# Nanobody mutants against an N-acetyltransferase domain-containing protein

The target is an N-acetyltransferase domain-containing protein: MSDVSAVEIVPFSIEHKQAFRDLNVEWISKYFKMEESDYKSLDHPQEYILDKGGYIAMALIDRKAVGSCALIKMAQDGNYEVAKMGVDPSIHGQGIGKQLGIHVINKAKELGATRLYIESNRILVPAVSLYKKLGFQEVSGIESPYERCDIQMEMILV

The starting nanobody, numbered sequentially along its chain: EVQLVESGGGLVQPGGSLTLSCAASGFIYEILIAAWYRQAPGKKRELVAGIDSPDSTVYMDSVKGRFTISRDNAKNSVYLQMNSLRAEDTAVYYCAALIRLRGYRGGGHAYWGQGTLVTVSS

Predicted starting complex, target first:
Amino acid sequence: MSDVSAVEIVPFSIEHKQAFRDLNVEWISKYFKMEESDYKSLDHPQEYILDKGGYIAMALIDRKAVGSCALIKMAQDGNYEVAKMGVDPSIHGQGIGKQLGIHVINKAKELGATRLYIESNRILVPAVSLYKKLGFQEVSGIESPYERCDIQMEMILV
Amino acid sequence: EVQLVESGGGLVQPGGSLTLSCAASGFIYEILIAAWYRQAPGKKRELVAGIDSPDSTVYMDSVKGRFTISRDNAKNSVYLQMNSLRAEDTAVYYCAALIRLRGYRGGGHAYWGQGTLVTVSS
């Protein structure tokens, strides 16, 4: 009989800063390279995410941070970017990314969001698949600050 | 220089099967992620299946149970076994891979093949 540890999703606080950075540097540096927008949000999440009206969710198992996901408030009113989804690869397959995704969608509705936006790369297959299952759809014609971005997705909230 | 070359496309009747192959060439250290995408006329390119380890695969809902992605690391090859084919599976199928090159210590780079046409005639 195998046990699944309970997942707790909590708002980011300063003790999570290193974990937030490490969880995202892991996949970015493994697959791509760190870009300027990554340094801004991962090294200075208070300034670039939280102070601007964004939100960061942390997933914990036994009080250890195993995942993150951020909402970054965009300049256009009601628009938030879902970004910095990182999950500890040692716990892959436990649905942490889905739980984080659902949590931040619900949080965005509480914040009054009318549209969620995502930038990703088609080669990040688990991420693209998850976002589609959550209800995101591909859009086109939008410039991205990330060289690694080749797909943009959105979800319209009611 | 890395090249991805797809093969195995063709004309097949509904209910039939095809195996698509994608061979990667060049000074490849590691294929980190591999995927098949497809694009039907007038539609956006869509994910079909992906694999980032032998035990970790992803499939779009409409192909789950009918298609199987696999890879052979010794041959730097990725495969898509397509069974129970339907007319709506007609599309150009593209192989994609995130590849770390020999002698490179950074992350990988994404490469795409030229595509192979699969036609399922009604």

All structures and binding changes here are computed predictions, not laboratory measurements.

## Leu98→Lys/Gly108→Pro

Both mutations lie in CDR3, the nanobody's third binding loop. Leu98 rests against target Tyr31 and Ile123, while Gly108 shares a backbone-to-backbone hydrogen bond with Tyr31.

Computed binding goes down sharply, and the mutant is dropped. It cannot be placed reliably on the target. Lysine may bury a charge, and proline lacks a backbone NH to donate, so either could be responsible.

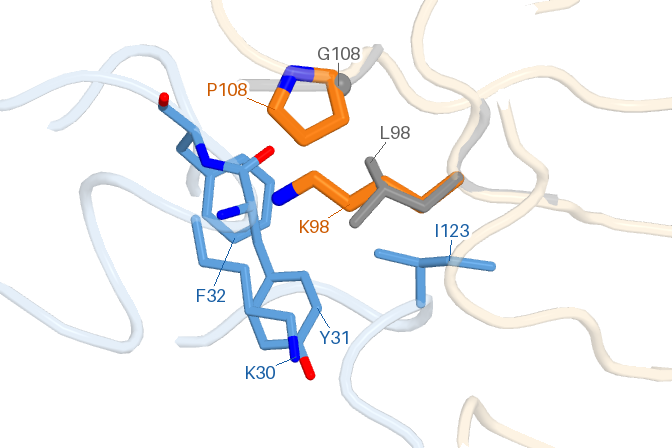
Leu98→Lys/Gly108→Pro overlaid on the earlier pose, with old side chains gray, new ones orange, and target Lys30, Tyr31, Phe32 and Ile123 blue. Dashes in these pictures mark polar contacts in a single prediction; the description keeps to bonds found in a majority of the models.

## Tyr29→Phe/Arg100→Lys

Tyr29, in CDR1, has no consistent target contact. Arg100, in CDR3, hydrogen-bonds to the backbone of target Lys30.

Predicted binding is essentially unchanged, so the starting design stays. Neither new residue holds a contact, which suggests that the arginine's hydrogen bond contributes little.

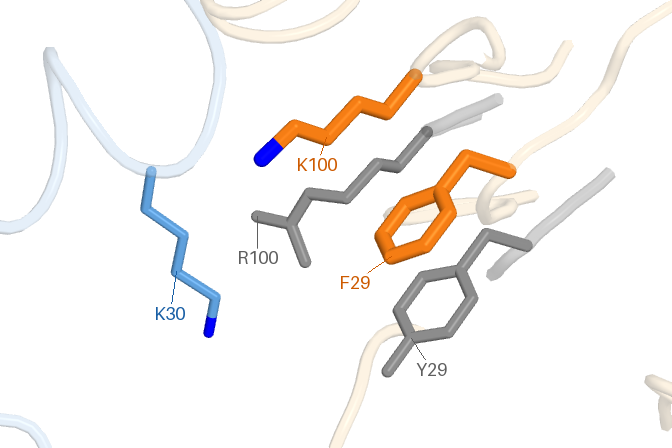
Tyr29→Phe/Arg100→Lys, shown with target Lys30.

## Ala96→Arg/Ala97→Phe

These neighboring CDR3 alanines each graze target Ile123.

The result is a large predicted loss, and both alanines stay. No dependable bound arrangement emerges. Two bulky replacements probably overcrowd the space beside Ile123, though their effects cannot be separated.

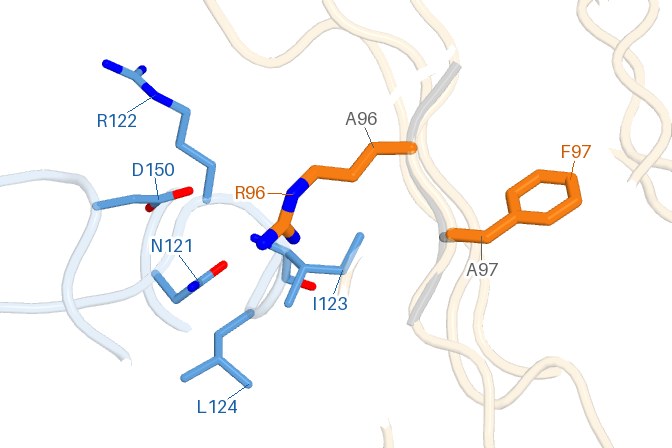
Ala96→Arg/Ala97→Phe overlaid on the earlier pose, with target Arg122, Ile123 and Asp150.

## Ala96→His

Here only the binder's Ala96 changes, at its light contact with target Ile123.

The mutant is predicted to bind worse and is set aside. Its position on the target is uncertain, but both mutants at position 96 are consistent with room for only a small side chain.

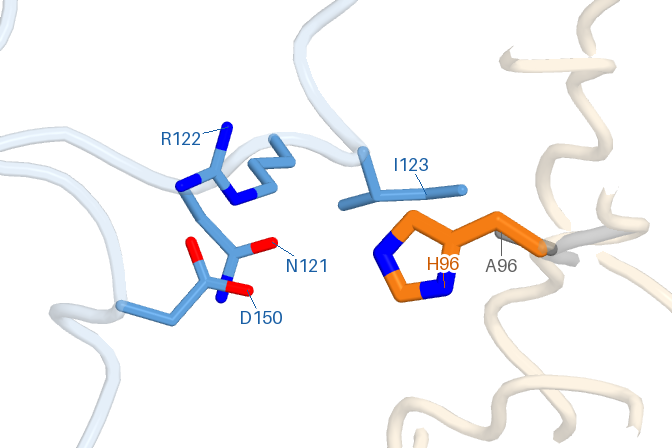
Ala96→His with target Asn121, Arg122, Ile123 and Asp150.

## Leu98→Tyr

An aromatic ring replaces the CDR3 leucine that sits against target Tyr31 and Ile123.

Computed binding falls steeply, so leucine remains. The modelled complex is too uncertain to read. Tyrosine and the earlier lysine both reach farther than leucine and end in polar groups, suggesting that this site prefers a compact hydrocarbon.

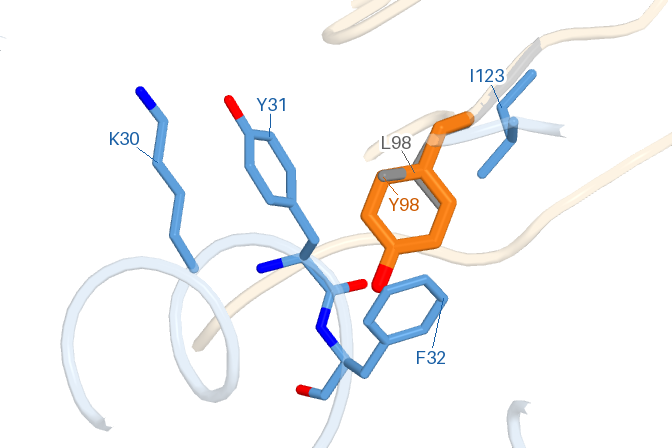
Leu98→Tyr overlaid on the earlier pose, with target Tyr31, Phe32 and Ile123.

## Asp52→Glu

Asp52, in CDR2, has no regular partner on the target. Glutamate keeps its charge and adds one methylene group.

This brings a large predicted gain, and the mutant becomes the best design so far. Glu52 forms a salt bridge with target Lys30, and both hydrogen-bonds to and leans against target Tyr31. The extra length likely brings the carboxylate to partners that aspartate cannot reach.

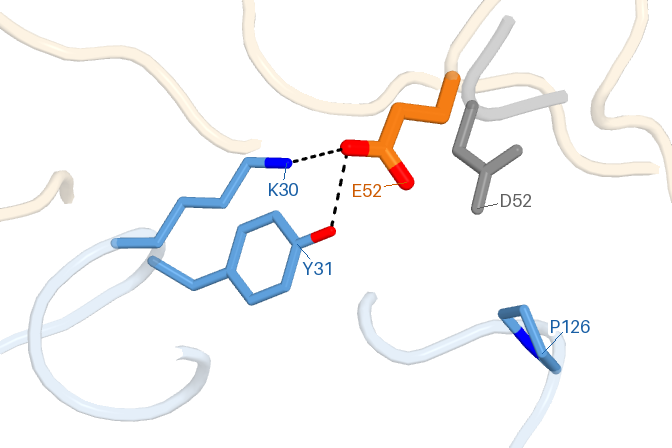
Asp52→Glu with target Lys30, Tyr31 and Pro126.

## Ala34→Met/Thr57→Ile

In the Glu52 design, CDR1's Ala34 just brushes target Ile123, and CDR2's Thr57 makes no lasting contact.

Computed binding goes up, and both mutations are carried forward. Neither new residue consistently touches the target, and binder Leu98 loses a contact with target Phe32. The contacts do not explain this gain, and neither mutation can be credited alone.

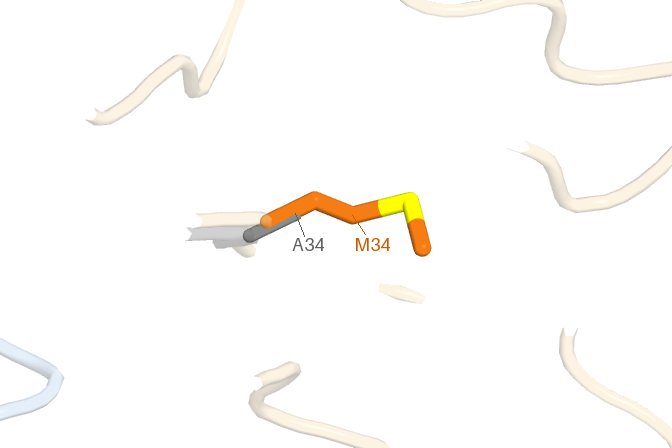
Ala34→Met, with no target residue near enough to draw.

## Tyr104→Ile

Tyr104 belongs to CDR3 but has no persistent contact with the target.

Predicted binding stays about level, and the mutation is not kept. Isoleucine finds no partner either, so this side chain probably matters little to the interface.

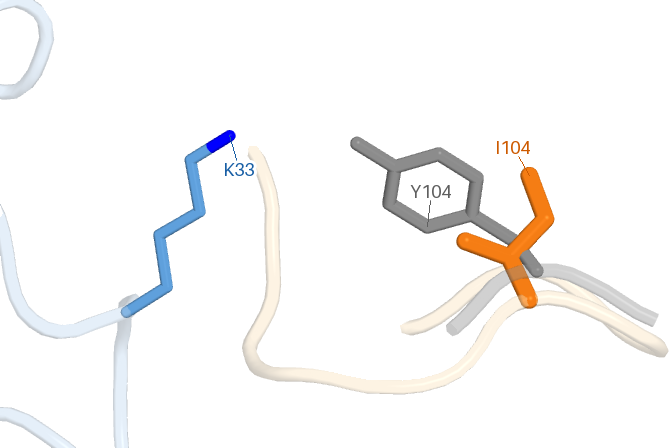
Tyr104→Ile, shown with target Lys33.

## Ala35→Met

Ala35, in CDR1, makes glancing contact with target Ile123 and Val125.

Methionine is predicted to weaken binding greatly and is discarded. The nanobody no longer has a well-defined placement. Although methionine suits hydrophobic neighbors chemically, it is probably too long: a light contact need not mean spare room.

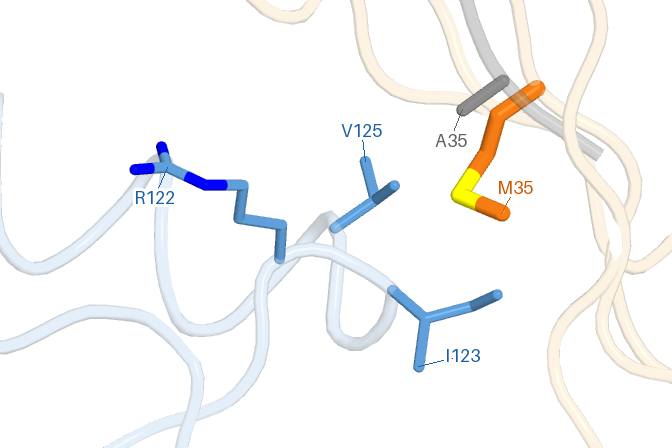
Ala35→Met with target Arg122, Ile123 and Val125.

## Val58→Trp

Val58, in CDR2, lies against Val125 and Pro126 on a target helix.

A predicted loss follows, leaving the best design so far unchanged. Tryptophan touches the same residues, so the contacts offer no clear cause. Its broad, rigid ring may fit the helix surface less comfortably.

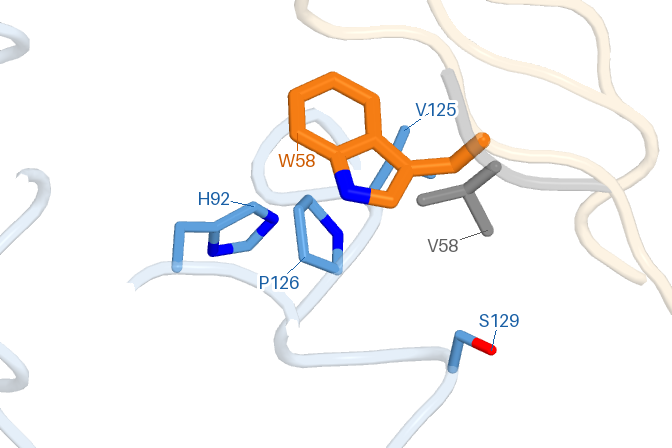
Val58→Trp with target Val125, Pro126 and Ser129.

## Ile33→Tyr

Ile33, in CDR1, nestles against both target Tyr31 and Ile123.

This mutant is predicted to bind far worse and is abandoned. It yields no trustworthy complex. As at binder position 98, a ring with a polar tip probably fits this hydrophobic patch poorly.

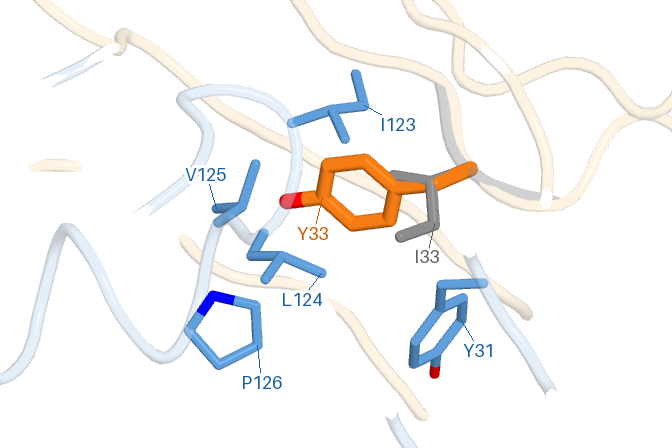
Ile33→Tyr overlaid on the earlier pose, with target Tyr31, Ile123 and Val125.

## Ala110→Gln

The methyl group of Ala110, in CDR3, sits against target Ile123.

Computed binding drops a long way, and glutamine is not retained. With no reliable placement to inspect, one plausible reading is that a long, polar side chain is unsuited to this close, nonpolar contact.

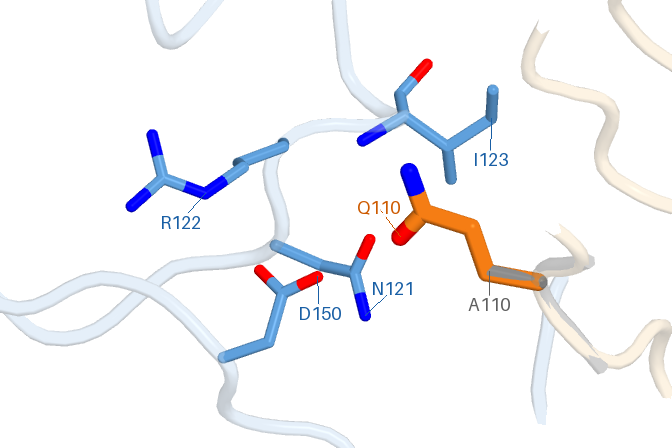
Ala110→Gln overlaid on the earlier pose, with target Arg122, Ile123 and Asp150.

## Leu32→Tyr/Val58→Trp

Leu32, in CDR1, contacts target Tyr31, while the binder's Val58 meets target Val125 and Pro126.

The pair gives a large predicted loss and is rejected. Both new rings keep the old partners. Since Val58→Trp alone costs less, Tyr32 likely adds a penalty in this combination, though the contacts do not show why.

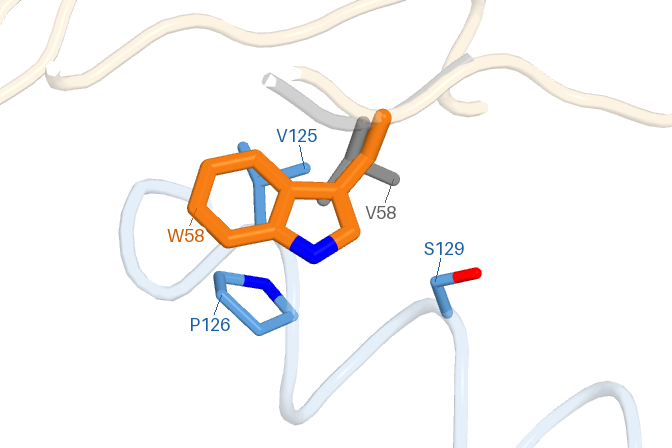
Val58→Trp in the double mutant, with target Val125, Pro126 and Ser129.

## Ala97→Ile/Gly107→Trp

Within CDR3, Ala97 skims target Ile123, and the backbone of Gly107 hydrogen-bonds to that of target Phe32.

Together the mutations are predicted to weaken binding severely, and neither is kept. The bound geometry becomes uncertain. Isoleucine may crowd the base of the loop, or tryptophan may disturb a backbone shape that glycine allows.

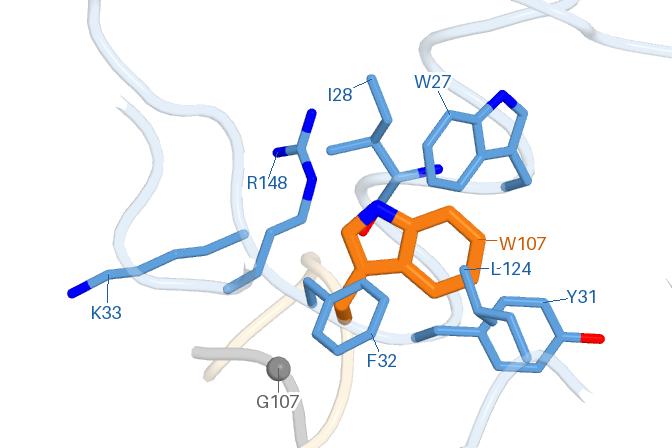
Gly107→Trp overlaid on the earlier pose, with target Tyr31, Phe32 and Lys33.

## Val58→Glu/Ala110→Val

This mutant changes the CDR2 valine beside target Val125 and Pro126, and the CDR3 alanine beside target Ile123.

It is predicted to bind better, and both mutations are kept. Glu58 lies along target Val125 and Ser129, hydrogen-bonds to Ser129 and forms a salt bridge with Lys133. Val110 maintains the Ile123 contact. Flexible glutamate may reach polar partners that tryptophan misses, while valine adds modest bulk without glutamine's polarity. Their separate contributions are unknown.

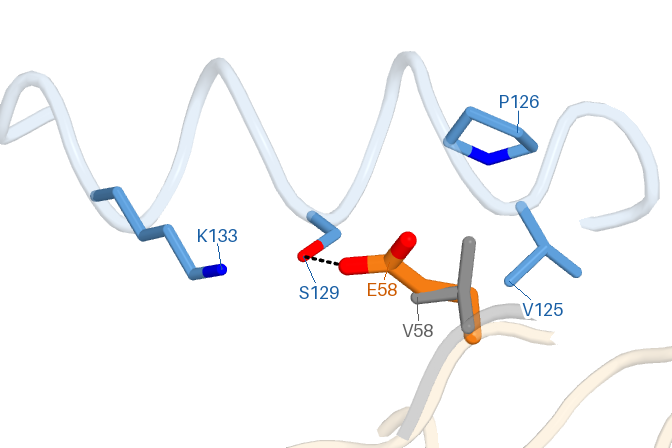
Val58→Glu with target Val125, Pro126, Ser129 and Lys133.

## The final design and what the predictions favor

The best design overall carries Ala34→Met/Asp52→Glu/Thr57→Ile/Val58→Glu/Ala110→Val and is predicted to bind far better than the starting nanobody.

Its sequence is: EVQLVESGGGLVQPGGSLTLSCAASGFIYEILIMAWYRQAPGKKRELVAGIESPDSIEYMDSVKGRFTISRDNAKNSVYLQMNSLRAEDTAVYYCAALIRLRGYRGGGHVYWGQGTLVTVSS

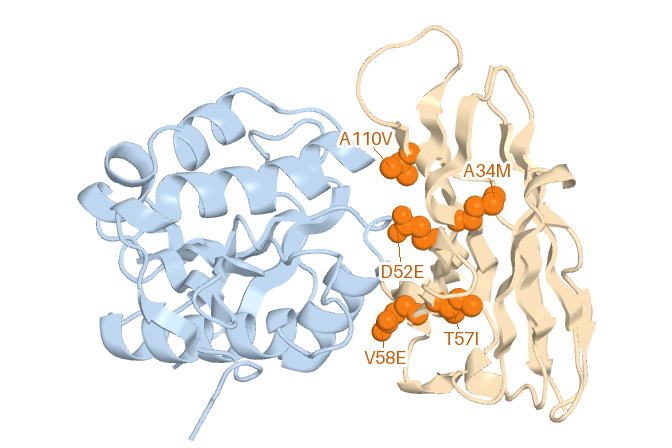
The final complex, with the target pale blue, the binder pale orange and side chains that differ from the start as orange spheres.

The predictions favor compact aliphatic side chains around target Tyr31 and Ile123, supplied by binder Leu32, Ile33, Leu98 and Val110. Nearby, the binder's Gly107 and Gly108 make backbone hydrogen bonds to target Phe32 and Tyr31. The nanobody framework, untested here, extends the interface: Tyr37 and Trp112 meet target Arg122, Leu47 meets Val125 and Ser129, and Lys44 meets Glu138.

Around this core, they favor acidic side chains long enough to reach the target's lysines. Binder Glu52 with target Lys30 is the clearest case, while Glu58 with Lys133 is supported only alongside Val110. Binder Met34 and Ile57 are also favored as a pair, for unclear reasons.

They argue against aromatic rings at binder positions 33, 58 and 98, and probably 32, as well as bulky replacements for Ala35 or Ala96 and a long polar side chain at 110. Ala97, Gly107 and Gly108 are likewise safest left small, although that evidence comes only from double mutants.